Side-chain changes in a minibinder against a Dongia PAS domain-containing protein

The target was a PAS domain-containing protein from Dongia.

Target sequence: MIEVTPPGDPDWLVQMPADVQALYRYWDARRGARRMPARSDLDPAEMKPYLAGLMLIDVVPDERLYVYRLVGTREVALRGMDPTGRPVEGNTIHPDSSHALRNYDQVVLSQAPWYDNTPFLAADQRIMSLEAIFLPLSTNGEDVDKILVYAAYQSVDPMPDVSLSW

Starting binder sequence: MSERRAVVIAYDDDPLVQVRLDGGEVAGLFELDEPPAELSDEEIADLVREALAELGIEASSIRVVLLGDDEPYSPADAEDAPPIEPR

Co-folded model of the target and the binder:
Amino acid sequence: MIEVTPPGDPDWLVQMPADVQALYRYWDARRGARRMPARSDLDPAEMKPYLAGLMLIDVVPDERLYVYRLVGTREVALRGMDPTGRPVEGNTIHPDSSHALRNYDQVVLSQAPWYDNTPFLAADQRIMSLEAIFLPLSTNGEDVDKILVYAAYQSVDPMPDVSLSW
Amino acid sequence: MSERRAVVIAYDDDPLVQVRLDGGEVAGLFELDEPPAELSDEEIADLVREALAELGIEASSIRVVLLGDDEPYSPADAEDAPPIEPR
């Protein structure tokens, strides 16, 4: 048995979009009794419905700290470029990289899921709600070595079909 | 127009590989039966070509980027990888 002290099923859980809640439950089921699952405990077939909004982040032991390992199609489109291999700092959709880095720091420190629905002003002047869950992964059970991120955007101006402009 | 170029991003010990098309579009995530380090680039390309074909995507060339587990991907890695053509 693992003690993620669920903070008593935090209030943010019931406020999440249905797909975010489903991904959380999948992560929770795959970790079993451990604090965190390894990346290898997650089956890509089960993650396929989330792929467009999915990111995988490497936690690295150098000055970059967090590096994009996998970035789904919607996340690429919102950035206008593929940030895979780049540090998260300076390459976030949120204009303030320090905010995004605090989210990752919180996940690493707590070794527990984190949720962010902070509104931000996108570069094209739309107000976006991130609606993102951050799920820690660990190969050795002691250190967070990857973070699985899923963003189920809720725009105040709902995006039409993804007619990507690139 | 019919030619799609694919890049496979794979890590030595993680059977989860991602496939990107034409410079950015993610076509899918695929799980290999073996860690990528145990397969040749040509074997990985063959498997990915079959998976793409099942999705109706015909890849004219596939570049395979194989990275160590703690090695971050760089777009330059894709540029340096040789394209693998169909037979």

All structures and binding outcomes described here were predicted by a model, and none was measured in an experiment.

The first variant, D69E in a binder loop, ranked lower than the starting design. Binder Asp69 had formed salt bridges with target Arg69 and Lys146, whereas the glutamate variant could not be placed on the target with confidence. Since the charge was preserved, the extra methylene may have been a poor fit.

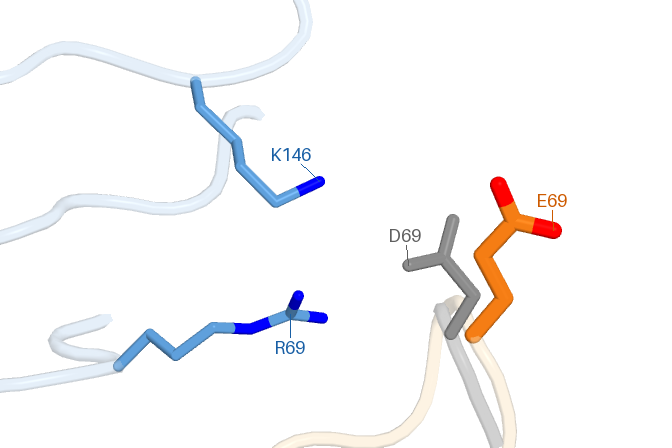
D69E near target Arg69 and Lys146, with the old side chain in gray, the new one in orange and target residues in blue. Each close-up shows one of several predicted models, with close polar atoms joined by dashes; some don't hold up in repeat predictions, and the text doesn't count them.

D69Y also underperformed the starting design in silico. Tyrosine removed the charge that had paired with target Arg69 and Lys146, and again no reliable binding mode emerged. Both replacements were larger than aspartate, suggesting that this position suited a short acidic side chain.

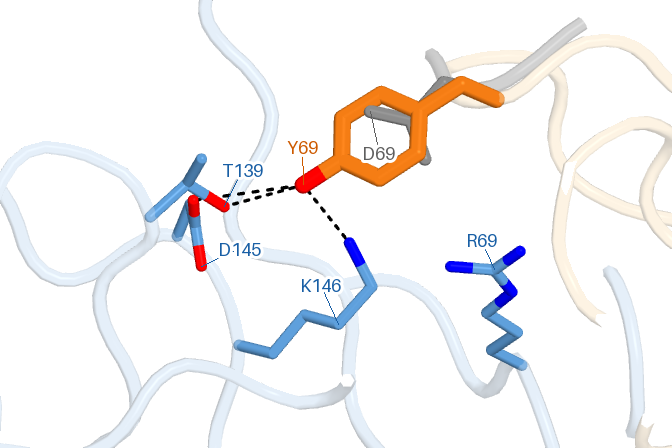
D69Y with target Arg69, Thr139, Asp145 and Lys146.

V26S, in another binder loop, gave a better predicted binder and became the parent sequence. Valine had rested against target Gly72, with a backbone hydrogen bond to target Thr73; serine contacted target Val76 instead. Binder Gln18 gained a hydrogen bond to the backbone of target Val71, and binder Leu29 took up the contact with Gly72. The smaller side chain may have let the neighboring strands settle against the target.

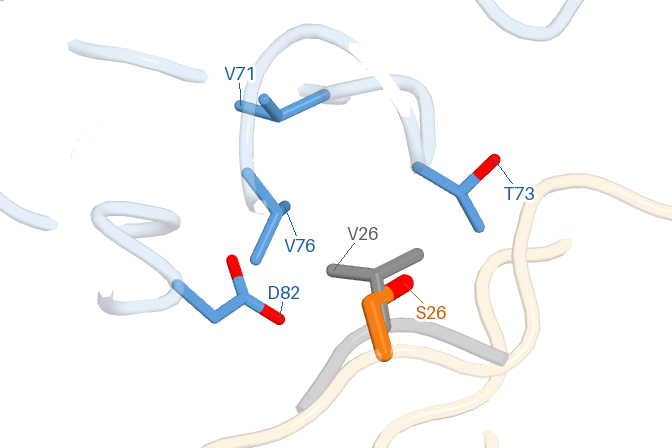
V26S, with the old binder laid onto the new pose, beside target Val71, Thr73, Val76 and Asp82.

I9Y, in the binder's first strand, left the ranking essentially unchanged and was not kept. Isoleucine had only grazed target Thr84, and tyrosine found no consistent partner, so the position seemed peripheral. Elsewhere, binder Glu31 gained a salt bridge with target Lys48 and moved away from target Asp43 and Ala45, with no net benefit.

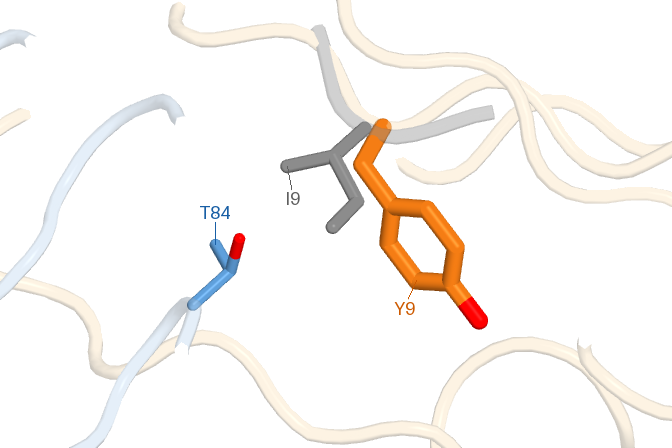
I9Y and target Thr84.

With E31L, in the third strand, the binder was more likely to bind, by the model, and the mutation was carried forward. Glutamate had lain against target Pro44 and Ala45 and hydrogen-bonded to the Ala45 backbone, but it also sat near the like charge of target Asp43. Leucine kept both nonpolar contacts at the start of this target helix. Relief of the repulsion probably outweighed the lost hydrogen bond.

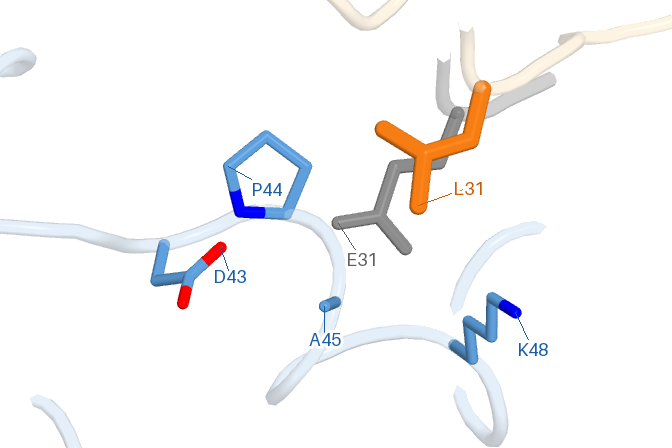
E31L among target Asp43, Pro44, Ala45 and Lys48.

L29M, on the same strand, outperformed the parent sequence in silico and was added to it. Both side chains touched target Leu51 and Leu70, but methionine reached target Val71 in place of Gly72. Its unbranched, flexible chain may have followed this hydrophobic surface more closely.

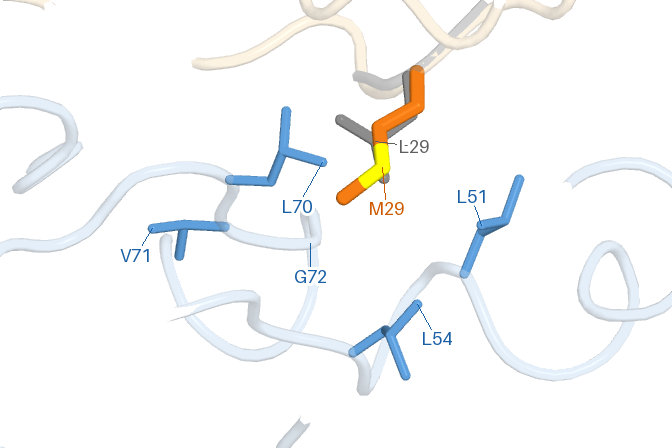
L29M with target Leu51, Leu54, Leu70, Val71 and Gly72.

Q18F, in the second strand, ranked far lower than the parent sequence. Glutamine had hydrogen-bonded to the backbone of target Arg69 and Val71 and to target Thr84, while also lying against Thr84 and target Leu70. A phenyl ring can make none of those hydrogen bonds, which may explain why the model found no dependable pose.

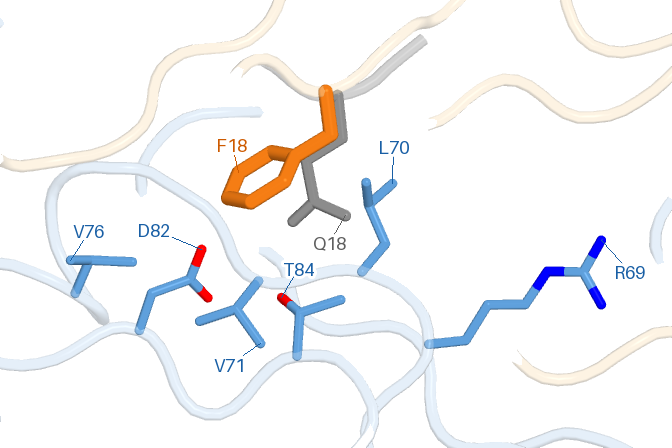
Q18F with target Arg69, Leu70, Val71, Val76, Asp82 and Thr84.

The M29W variant was a much poorer predicted binder. Methionine had fitted against target Leu51, Leu70 and Val71, but with tryptophan the complex could not be modelled confidently. The patch had accommodated two aliphatic side chains, so the rigid indole was probably too bulky.

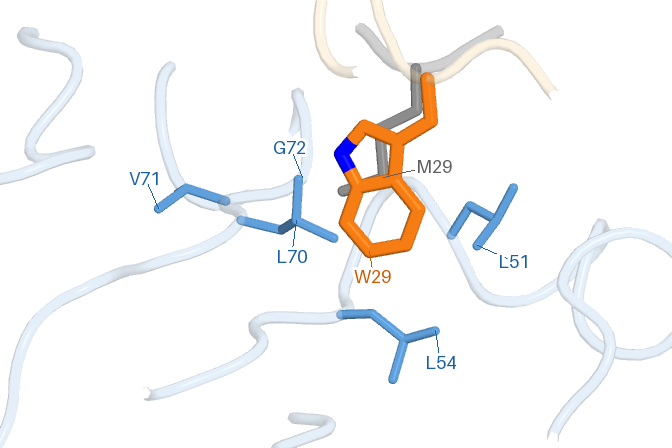
M29W beside target Leu51, Leu54, Leu70, Val71 and Gly72.

P75H, in the binder's second helix, ranked about level with the parent sequence and was not adopted. Proline had contacted target Gly85, while histidine only brushed target Thr84 and Arg86. Binder Pro15, Gln18 and Ser26 picked up contacts with target Pro44, Val71 and Asp82, respectively, and Gln18 lost its hydrogen bond to the target's Arg69 backbone. These shifts apparently balanced out.

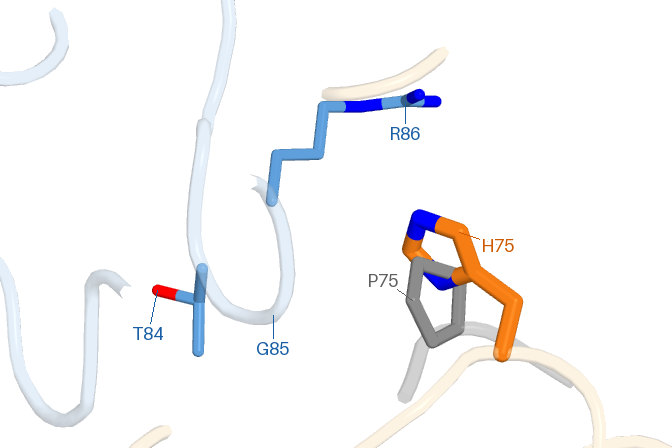
P75H near target Thr84, Gly85 and Arg86.

Q18T made the binder much less likely to bind, by the model. In place of glutamine's hydrogen bonds, threonine made only glancing contact with target Arg69, Leu70, Asp82 and Thr84, and a new contact between binder Ser26 and Asp82 did not compensate. Polarity alone was evidently insufficient, as threonine was probably too short to reach the target backbone.

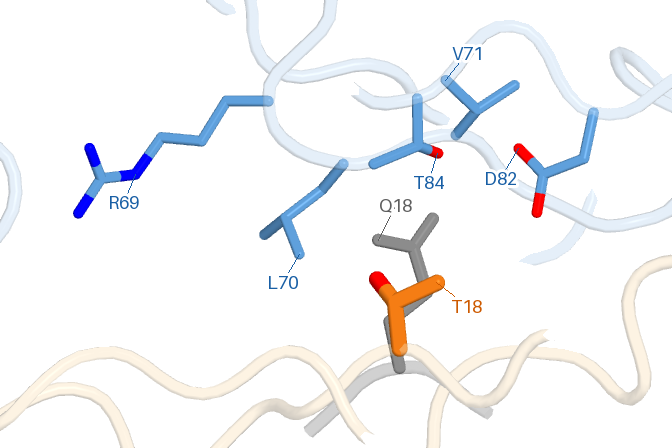
Q18T with target Arg69, Leu70, Val71, Asp82 and Thr84.

D14E, in the loop between the first two strands, ranked higher and joined the parent sequence. Glutamate retained aspartate's salt bridge with target Arg39 and also reached target Leu70. Binder Tyr11 and Arg20 gained hydrogen bonds to the backbone of target Arg69 and Val71, respectively, and binder Pro15 met target Pro44. Against this, binder Gln18 lost its hydrogen bond to target Thr84, binder Gly24 its backbone bond to target Asp82, and binder Pro75 its contact with target Gly85. The longer acid may have let the binder sit closer to the target strand while holding the salt bridge.

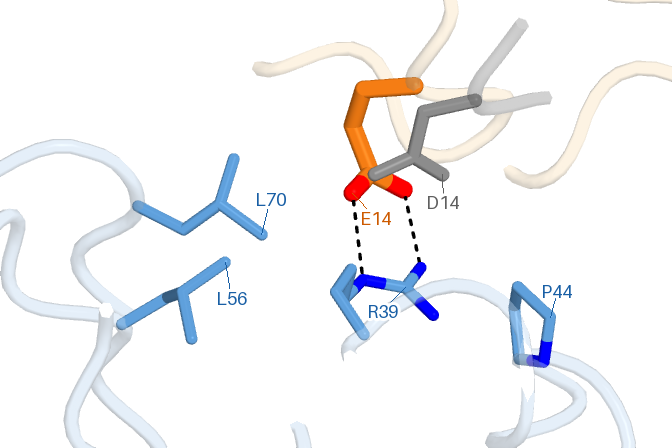
D14E with target Arg39, Pro44, Leu56 and Leu70.

Y73S, in a loop toward the binder's C-terminus, underperformed by a wide margin in silico. Tyrosine had leaned on target Thr84, whereas serine hydrogen-bonded to the backbone of target Gly85. Binder Arg20 gained a bond to the Thr84 backbone and binder Met29 reached target Leu54. However, binder Tyr11 and Gln18 both lost their hydrogen bonds to the target's Arg69 backbone, and Gln18 left target Leu70. The ring may therefore have helped position the binder's strands.

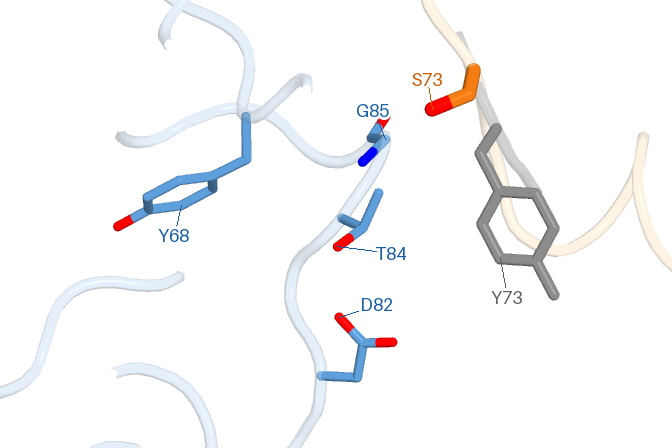
Y73S with target Tyr68, Asp82, Thr84 and Gly85.

Y73L likewise ranked far below the parent sequence. Leucine contacted target Gly85 rather than Thr84, and binder Gln18 shifted toward target Val71 and Thr84. The same two hydrogen bonds to the target's Arg69 backbone disappeared, as did the contact between Gln18 and target Leu70. That a polar and an aliphatic replacement caused the same losses suggested that tyrosine's size or flat shape mattered.

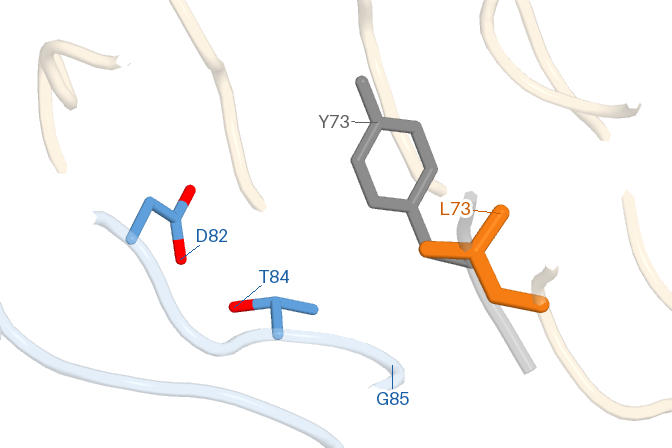
Y73L beside target Asp82, Thr84 and Gly85.

Q18R produced a far poorer predicted binder. Glutamine had bonded to the backbone of target Arg69 and Val71 across Leu70, and the arginine variant had no convincing placement. Arginine is longer and charged, and its side chain donates hydrogen bonds without accepting them. Together with phenylalanine and threonine, it pointed to a need for glutamine's particular reach and amide group.

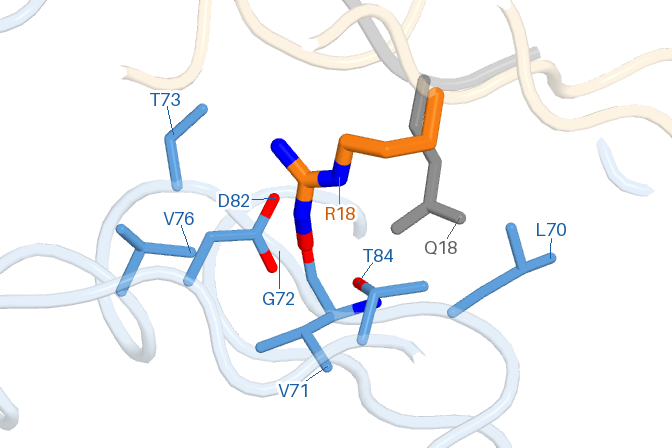
Q18R with target Leu70, Val71, Gly72, Thr73, Val76, Asp82 and Thr84.

E14W performed about as well as the parent sequence in silico, and glutamate was retained. Tryptophan gave up the salt bridge but spread across target Arg39, Leu42, Pro44, Met47 and Leu70. The pose shifted, and binder Asp13 took over the pairing with Arg39. Binder Gly24 and Gly68 gained backbone hydrogen bonds to target Asp82 and Arg69, respectively. Meanwhile, binder Arg20 lost its bond to target Val71, binder Ser26 left target Thr73, and binder Asp69 lost its salt bridge with target Arg69. The broader hydrophobic contact seemed to be an even trade for these losses.

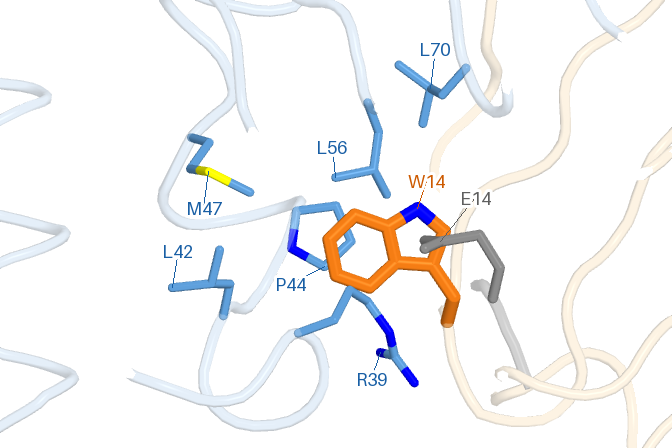
E14W among target Arg39, Leu42, Pro44, Met47, Leu56 and Leu70.

G28Y, in the third strand, ranked lower than the parent sequence and was dropped. Tyrosine, like glycine, only skimmed target Thr73. Binder Ala27 gained contacts with target Thr73 and Val76 as binder Ser26 lost them, and binder Tyr11 lost its hydrogen bond to the target's Arg69 backbone. The ring's own contacts did not explain the result, though replacing glycine may have disturbed the adjacent loop.

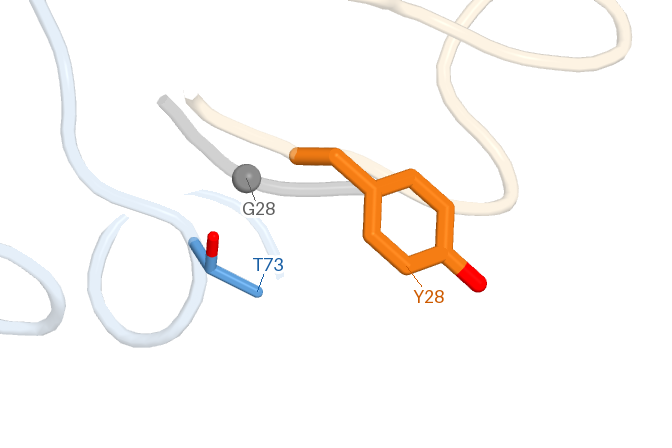
G28Y and target Thr73.

The best design overall combined V26S, E31L, L29M and D14E. It ranked far higher than the starting design, and its interface was predicted with confidence.

Final binder sequence: MSERRAVVIAYDDEPLVQVRLDGGESAGMFLLDEPPAELSDEEIADLVREALAELGIEASSIRVVLLGDDEPYSPADAEDAPPIEPR

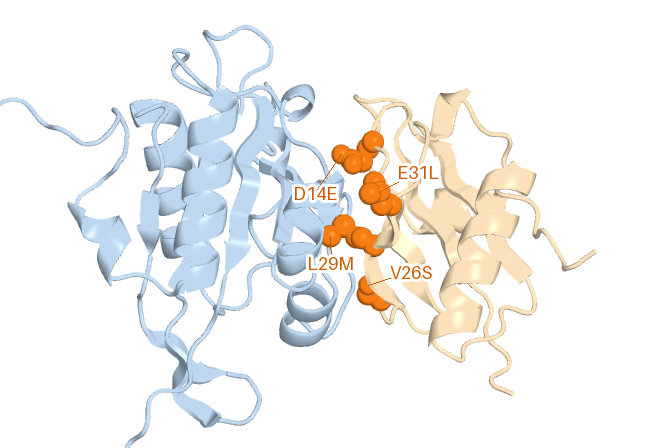
The final complex, with the target in pale blue, the binder in pale orange and side chains that differ from the start as orange spheres.

The predictions favored a binder that satisfied the backbone of the target strand from Arg69 to Val71. Binder Gln18 was central, supported by Tyr11 and by Arg20, which also paired with target Asp82 and Thr84, although those two binder residues were never varied. Beside that strand, the model preferred moderately sized nonpolar side chains: Met29 on target Leu51 and Leu70, and Leu31 on target Pro44, Ala45 and Lys48, with the unvaried Leu16 sharing both surfaces.

Around this core, it favored acids of the appropriate length, Glu14 for target Arg39 and Asp69 for target Arg69, along with a small Ser26 by target Thr73 and Val76 and an aromatic Tyr73 against target Thr84. The substitutions tried at binder positions 9 and 75 made little difference, as did tryptophan at 14. The predictions argued against replacing binder Gln18 or Tyr73, enlarging Asp69, placing bulky rings at positions 28 or 29, and leaving a negative charge beside target Asp43.